Engineer: The target is a bacterial NAD-dependent protein deacylase: MKKIAVLTGAGVSAESGIATFRDSNGLWENHRVEDVASPEGFARDPGLVLNFYNQRRAQLHTVEPNAGHHLVAALEEDYNVTVITQNIDDLHERAGSTNIIHLHGELLKARPARGDGEVVNWTGDIKLGDTDDKGVQMRPHIVWFGEGVPEIENAAEVVSEADLIIIIGTSMQVYPAAGLVGYAANSVPVVYIDPKPTISYELKRRGNIHLIEKGGSEGMALARKMLPELLND

The starting nanobody, numbered sequentially along its chain, is: ELQLVESGGGLVQAGGSLTVSCAASGFTFRFYDMGWSRQAPGKERELVAAINTRGDTTYADTVKGRFTISRDNAKNTLYLQMNSLKPEDTAMYYCAKIYDLFGLRREYWGQGTQVTVSG

The two are predicted to dock like this:
Amino acid sequence: MKKIAVLTGAGVSAESGIATFRDSNGLWENHRVEDVASPEGFARDPGLVLNFYNQRRAQLHTVEPNAGHHLVAALEEDYNVTVITQNIDDLHERAGSTNIIHLHGELLKARPARGDGEVVNWTGDIKLGDTDDKGVQMRPHIVWFGEGVPEIENAAEVVSEADLIIIIGTSMQVYPAAGLVGYAANSVPVVYIDPKPTISYELKRRGNIHLIEKGGSEGMALARKMLPELLND
Amino acid sequence: ELQLVESGGGLVQAGGSLTVSCAASGFTFRFYDMGWSRQAPGKERELVAAINTRGDTTYADTVKGRFTISRDNAKNTLYLQMNSLKPEDTAMYYCAKIYDLFGLRREYWGQGTQVTVSG
């Protein structure tokens, strides 16, 4: 089976009603990113940060996957698909995708705030005073500003082996998609789904980039029709 | 732990040259866009040069043609060669890891190295 890497970002979940930090109407009202998404912010006010992510975790239970998520999952009927996502929601899993790399962690997991303790499933609130077996405060299993991205090397390896790349709901111009695409040979087709795509001069010169100027759900439907021709051989 | 350690700053006469460098550790350097930001007293921090993972570079207009950013992925090291220095280039220079989290592009900075241009 042909190998497809699908790179997704916040744009694919926006149609399901999950707002991003860029959309201050939803995920981050009245809070600076430095206060809720950094180790320093957690150290200053762990209760505030835990509550912020508790609210985001509770909201996740009220939304559903959209057609974009379902169409990505449906690719597994014909292809060996790996989803590489910036998103911390579980909507790809709930739509039926089976092979997912979460670059920035997951709202439904927790880990001890320091040390090398176990990452565990966590579907409810994380409270101040919730600890592991060693008495270490639990935190969301989410990559914050200033922390490493442990999955980035695994993602790069997946992209290096892909026969086709789909990019949806994230910019091709910046980390991580810009860097990850560089690990694929120039002969590998890239399908870029964005309502307002921008491609640098360097990417234009690469060639074999196929733009779909649509939102995620409509764009995935069109992309699926293109795949047999792009993958012929 | 993520670390960016700048070095090579100092005092230099106007028209002179200086190279600053940044040693990176605690992350997989080759996967990230990198840059140099500077901050003069009383001014906002500005990104003056950036280099992506493939080596493509961009520059602020104020330094274009005088500054050259480069990276050595084998040594996890970022460089800024500064030529034709002017007094207005006097600033603290910061190595920057450039990344996007939660749809917001941010820079993570080191402690900086001082460059002072006299004359």

Analyst: All structures and outcomes here are computed predictions, with no experimental test behind them.

Engineer: In the binder's CDR3, Leu101 touches target His104, Val143, Trp144 and Phe145, while Phe102 touches target Phe21, Ala37 and Ile142. Is the L101I plus F102L variant predicted to be the better binder?

Analyst: No, predicted worse, so the starting design remains the current lead. The variant has no reliable placement on the target. Both substitutions stay hydrophobic, which suggests shape matters, though neither can be blamed alone.

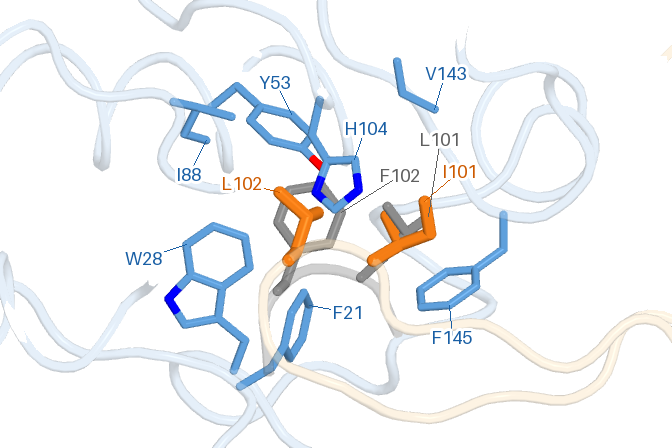
L101I and F102L, with old side chains gray, new ones orange and target residues, including Phe21, His104 and Phe145, blue. The close-ups each come from a single predicted structure, whose polar contacts are dashed; only those that persist from model to model count as bonds in the text.

Engineer: CDR3 Tyr99 rests against target Phe145 and Tyr175 and hydrogen-bonds to the Gly146 backbone. How would Y99E change the interaction?

Analyst: It is predicted to strengthen it, and this becomes the current lead. Glu99 gives up Tyr175 but keeps Phe145 and the hydrogen bond, while binder Leu104 gains target Phe21. The polar bond may matter more here than the ring.

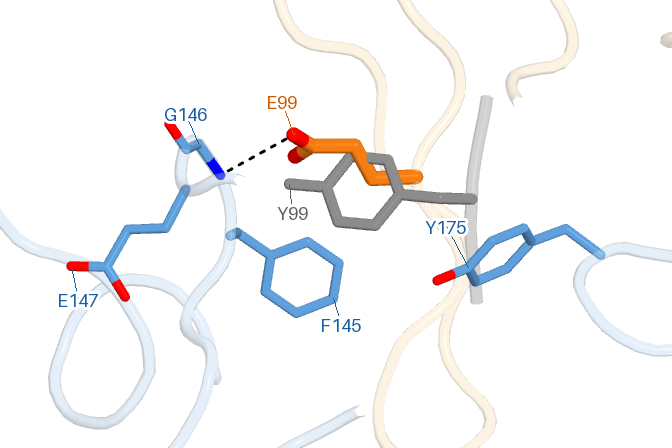
Y99E beside target Phe145, Gly146 and Tyr175.

Engineer: In CDR1, Thr28 touches and hydrogen-bonds to target Glu153, and Phe31 lies against the target's helical Ile152, Glu153, Ala156 and Tyr183. Which direction does binding move with T28S plus F31L?

Analyst: Predicted binding stays about flat, so neither is kept. Ser28 retains just the hydrogen bond, and Leu31 reaches only Ile152 and Tyr183. New contacts from binder Thr53 to target Gly179 and binder Arg54 to target Leu203 may offset the losses.

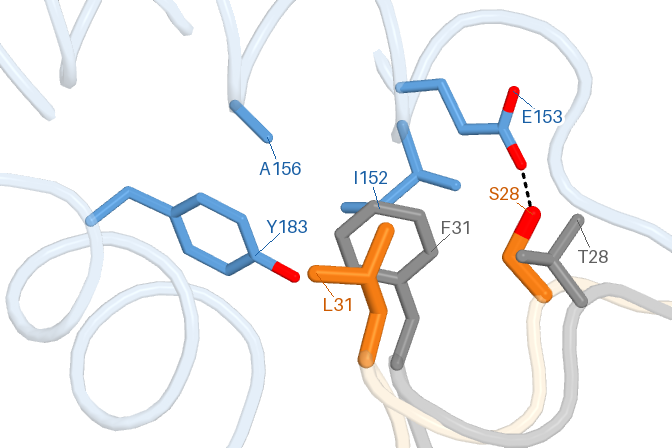
T28S and F31L beside target Ile152, Glu153, Ala156 and Tyr183.

Engineer: Binder Glu99 holds target Phe145 and the Gly146 backbone. Should I expect E99P to leave binding intact, or change it?

Analyst: Expect a large change for the worse. Its binding geometry is uncertain, but proline has no hydrogen-bonding side chain and may distort CDR3. Glu99 stays.

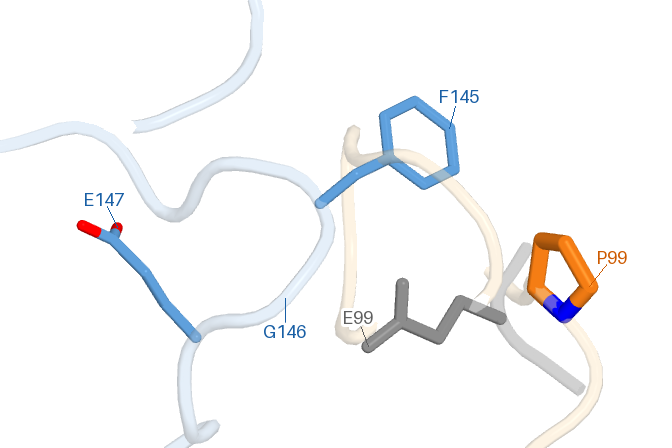
E99P laid onto the earlier design's pose, near target Phe145, Gly146 and Glu147.

Engineer: CDR3 Arg106 leans on target Phe145. Does R106F render the binder less effective?

Analyst: Yes, predicted less effective, so Arg106 stays. No dependable arrangement emerges. A flexible, positive side chain may suit this spot because the target's acidic Glu34, its salt-bridge partner in the starting design, is nearby.

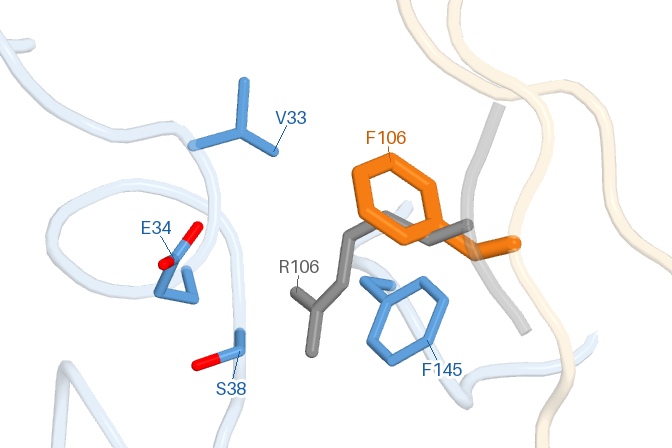
R106F near target Val33, Glu34 and Phe145.

Engineer: Binder Phe102 now nestles among target Phe21, Trp28, Ala37, Ile142 and Phe145, and binder Arg106 also meets Phe145. Is F102N plus R106N predicted to bind better?

Analyst: No, predicted worse, and both are dropped. The new contacts are unclear. Polar asparagine plausibly suits that hydrophobic pocket poorly, but the two effects cannot be separated.

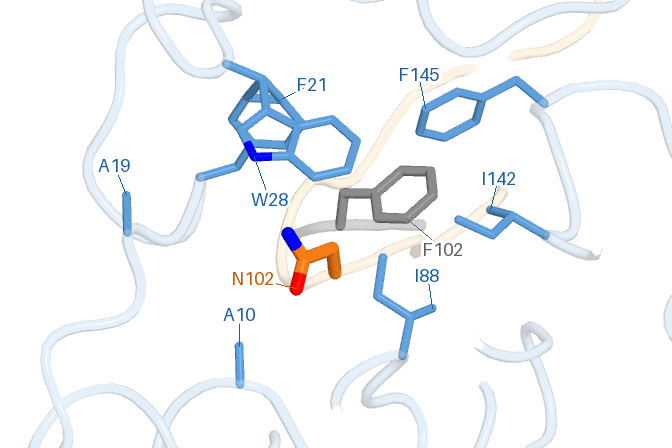
F102N among target Phe21, Trp28, Ile142 and Phe145.

Engineer: Binder Leu101 sits against the target's loop residues His104, Val143, Trp144 and Phe145. How would L101V change the interaction?

Analyst: It would weaken it, by the predictions, so leucine stays. The variant cannot be placed with confidence. Valine is shorter and branches nearer the backbone, so it may not reach as deep.

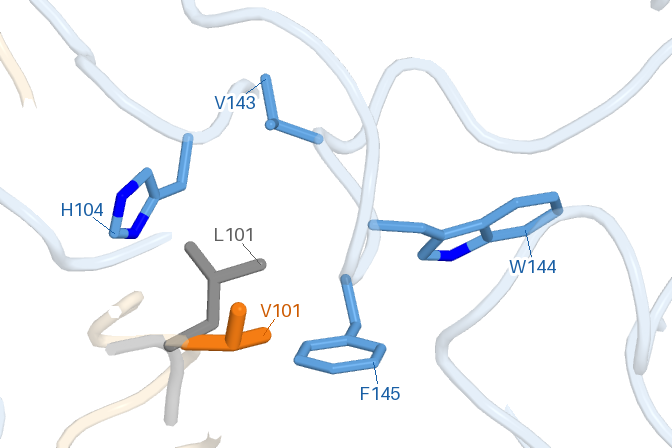
L101V beside target His104, Val143, Trp144 and Phe145.

Engineer: Back at binder Glu99, with its contacts to target Phe145 and Gly146, which direction does binding move with E99F?

Analyst: Downward in the predictions, and the current lead stands. Phe99 touches target Phe145, Val149 and Tyr175 but loses the Gly146 hydrogen bond that both tyrosine and glutamate make. Extra hydrophobic contact apparently cannot replace it.

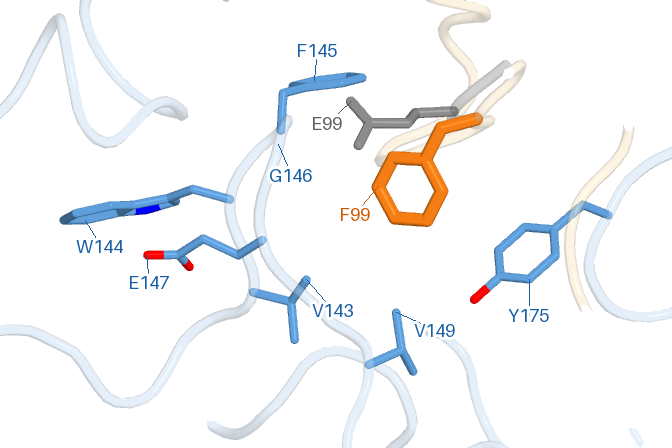
E99F near target Phe145, Gly146, Val149 and Tyr175.

Engineer: Binder Thr28 touches and hydrogen-bonds to target Glu153. Should I expect T28S alone to leave binding intact, or change it?

Analyst: Expect a change for the better; it joins Y99E in the current lead. Ser28 keeps both interactions, binder Arg30 gains target Tyr183, and binder Lys97 hydrogen-bonds to the target's Glu147 backbone. Removing a methyl group may let the loops settle better. This also suggests F31L cancels the benefit in the earlier pair.

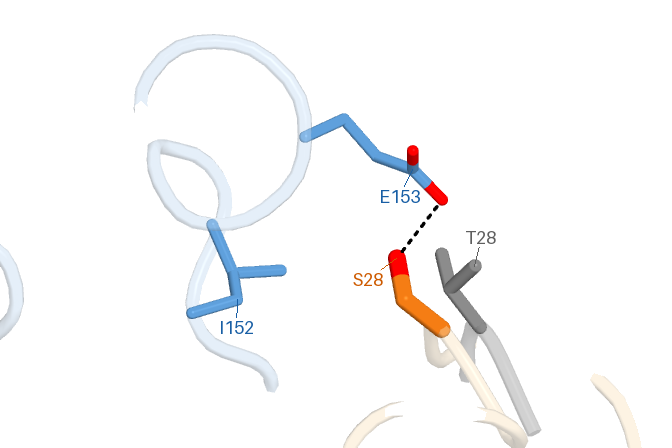
T28S beside target Ile152 and Glu153.

Engineer: Lys97 makes that bond to target Glu147 from the base of CDR3. Does K97D render the binder less effective?

Analyst: Yes, predicted far less effective, so Lys97 stays. There is no trustworthy structure to inspect, but short, negative aspartate probably loses the bond and may repel Glu147 or unsettle CDR3.

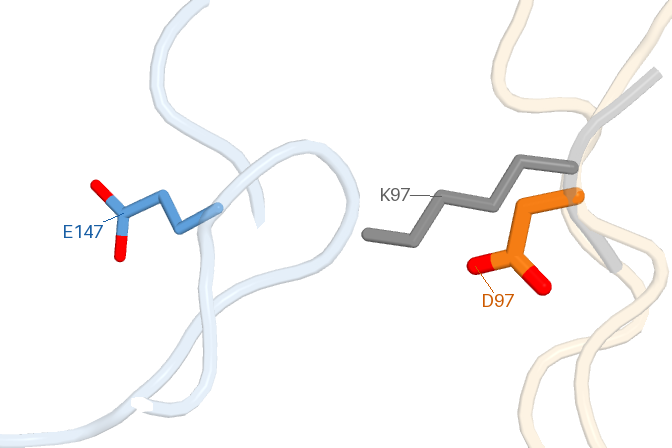
K97D laid onto the earlier design's pose, near target Glu147.

Engineer: Binder Leu101 still contacts target His104, Val143, Trp144 and Phe145. Is the L101T variant predicted to be the better binder?

Analyst: No, predicted far worse, and it is discarded. Thr101 keeps only Phe145, which binder Phe102 no longer touches. As with valine, a short branched side chain likely underfills the site, and threonine adds a hydroxyl to largely nonpolar surroundings.

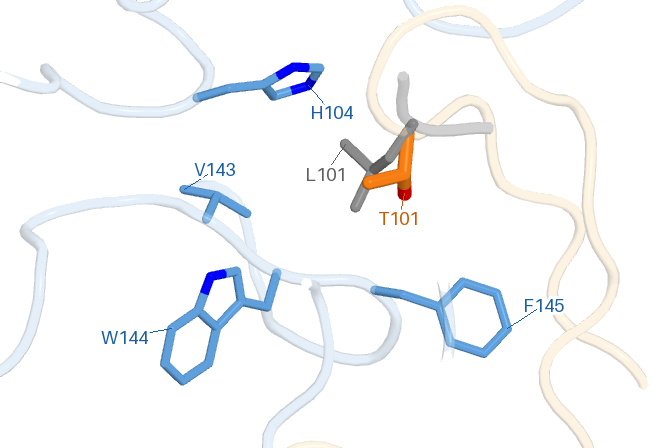
L101T beside target His104, Val143, Trp144 and Phe145.

Engineer: Binder Phe31 covers target Ile152, Glu153, Ala156 and Tyr183. How would F31I change the interaction?

Analyst: It is predicted to weaken it, so Phe31 stays. Ile31 keeps Ile152 and Tyr183 and adds target Tyr175, but loses Glu153 and Ala156. Binder Arg30 also loses a salt bridge to Glu153, and binder Lys97 its bond to target Glu147. The broad ring seems to span these helices better than an aliphatic chain.

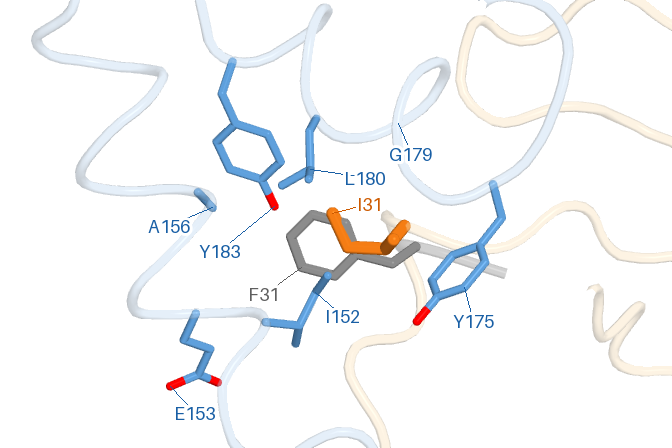
F31I near target Ile152, Glu153, Ala156, Tyr175 and Tyr183.

Engineer: With binder Phe31 on that helical patch and Phe102 in the pocket around target Trp28 and Ile142, should I expect F31M plus F102G to leave binding intact?

Analyst: Expect it to change greatly for the worse, so neither is kept. How this variant would sit is unresolved. Removing both rings probably costs hydrophobic contact at two sites, and glycine may loosen CDR3, but their shares are unknown.

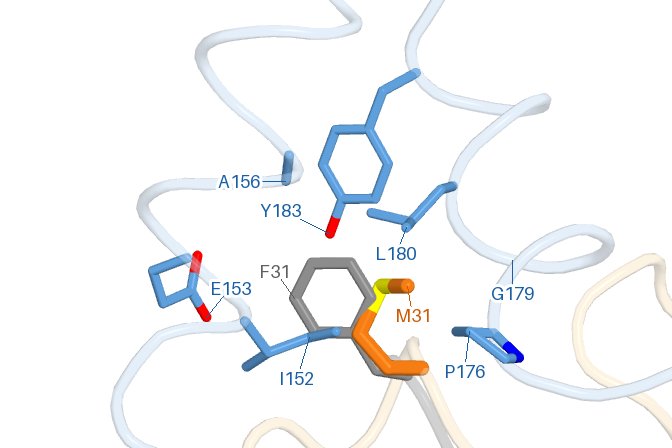
F31M near target Ile152, Glu153, Ala156 and Tyr183.

Engineer: Binder Phe31 has the same partners, while CDR3 Asp100 only grazes target His104, Val174 and Tyr175. Does F31L plus D100G render the binder less effective?

Analyst: Yes, predicted far less effective, and the current lead holds. Leu31 loses target Ala156, and Gly100 just brushes His104 and Tyr175. Binder Lys97 and Phe102 lose target Glu147 and Phe145, respectively. Binder Asp56 trades an unfavorable approach to target Glu202 for contact with Tyr201, but like charges meet elsewhere: binder Asp33 with target Glu202, and binder Arg54 with target Arg205. A looser CDR3 and a smaller residue 31 may together shift the binder.

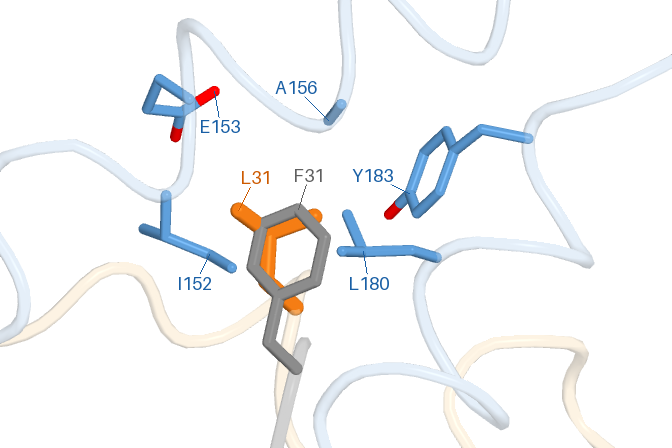
F31L near target Ile152, Glu153, Ala156 and Tyr183.

Engineer: CDR1 Tyr32 touches target Tyr175, and CDR3 Leu104 touches target Phe21, Gly26 and Val33. Which direction does binding move with Y32G plus L104A?

Analyst: Upward in the predictions, making this the current lead. Gly32 has no consistent target contact, and Ala104 keeps Phe21 and Val33. Binder Phe102 exchanges target Phe145 for Ile88, and binder Lys97 loses its bond to target Glu147. Less bulk may let Phe102 reseat, but the contacts don't clearly explain the gain, and neither substitution is isolated.

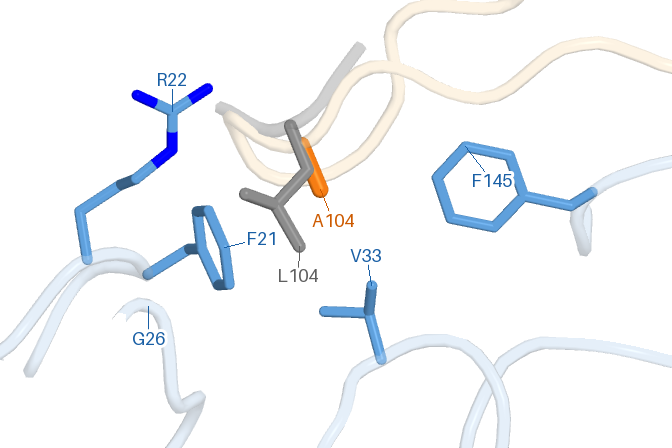
L104A near target Phe21, Gly26 and Val33.

Engineer: Which design is best overall?

Analyst: The one carrying T28S, Y32G, Y99E and L104A. It is predicted to bind far better than the start, with moderate confidence in its modelled interface.

Its sequence is: ELQLVESGGGLVQAGGSLTVSCAASGFSFRFGDMGWSRQAPGKERELVAAINTRGDTTYADTVKGRFTISRDNAKNTLYLQMNSLKPEDTAMYYCAKIEDLFGARREYWGQGTQVTVSG

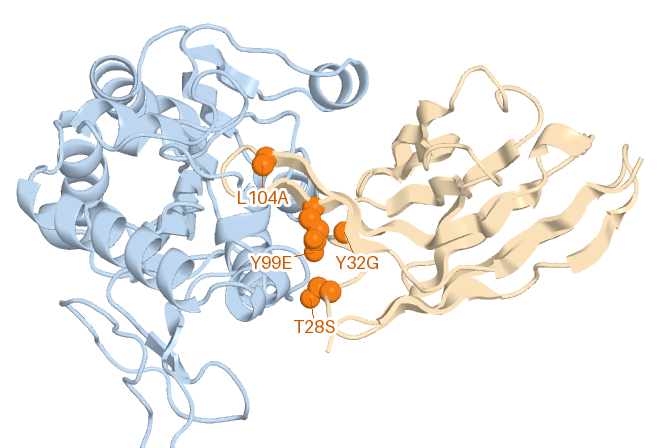
The whole final complex, target pale blue and binder pale orange, with side chains that differ from the start as orange spheres.

Engineer: What does this target want from a binder?

Analyst: The predictions favor large hydrophobic residues at three binder positions: Leu101 against target His104 and Val143 to Phe145, Phe31 across the helices bearing target Ile152 and Tyr183, and Phe102 by target Trp28 and Ile142, though its evidence comes only from paired substitutions.

Around these, they favor Ser28 bonding to target Glu153, Glu99 bonding to the target's Gly146 backbone, and positive side chains at binder positions 97 and 106. Small residues at binder positions 32 and 104 are favored as a pair. They argue against shortening Leu101, removing the rings at 31 and 102, reversing the charge at 97, proline at 99, and phenylalanine at 99 or 106.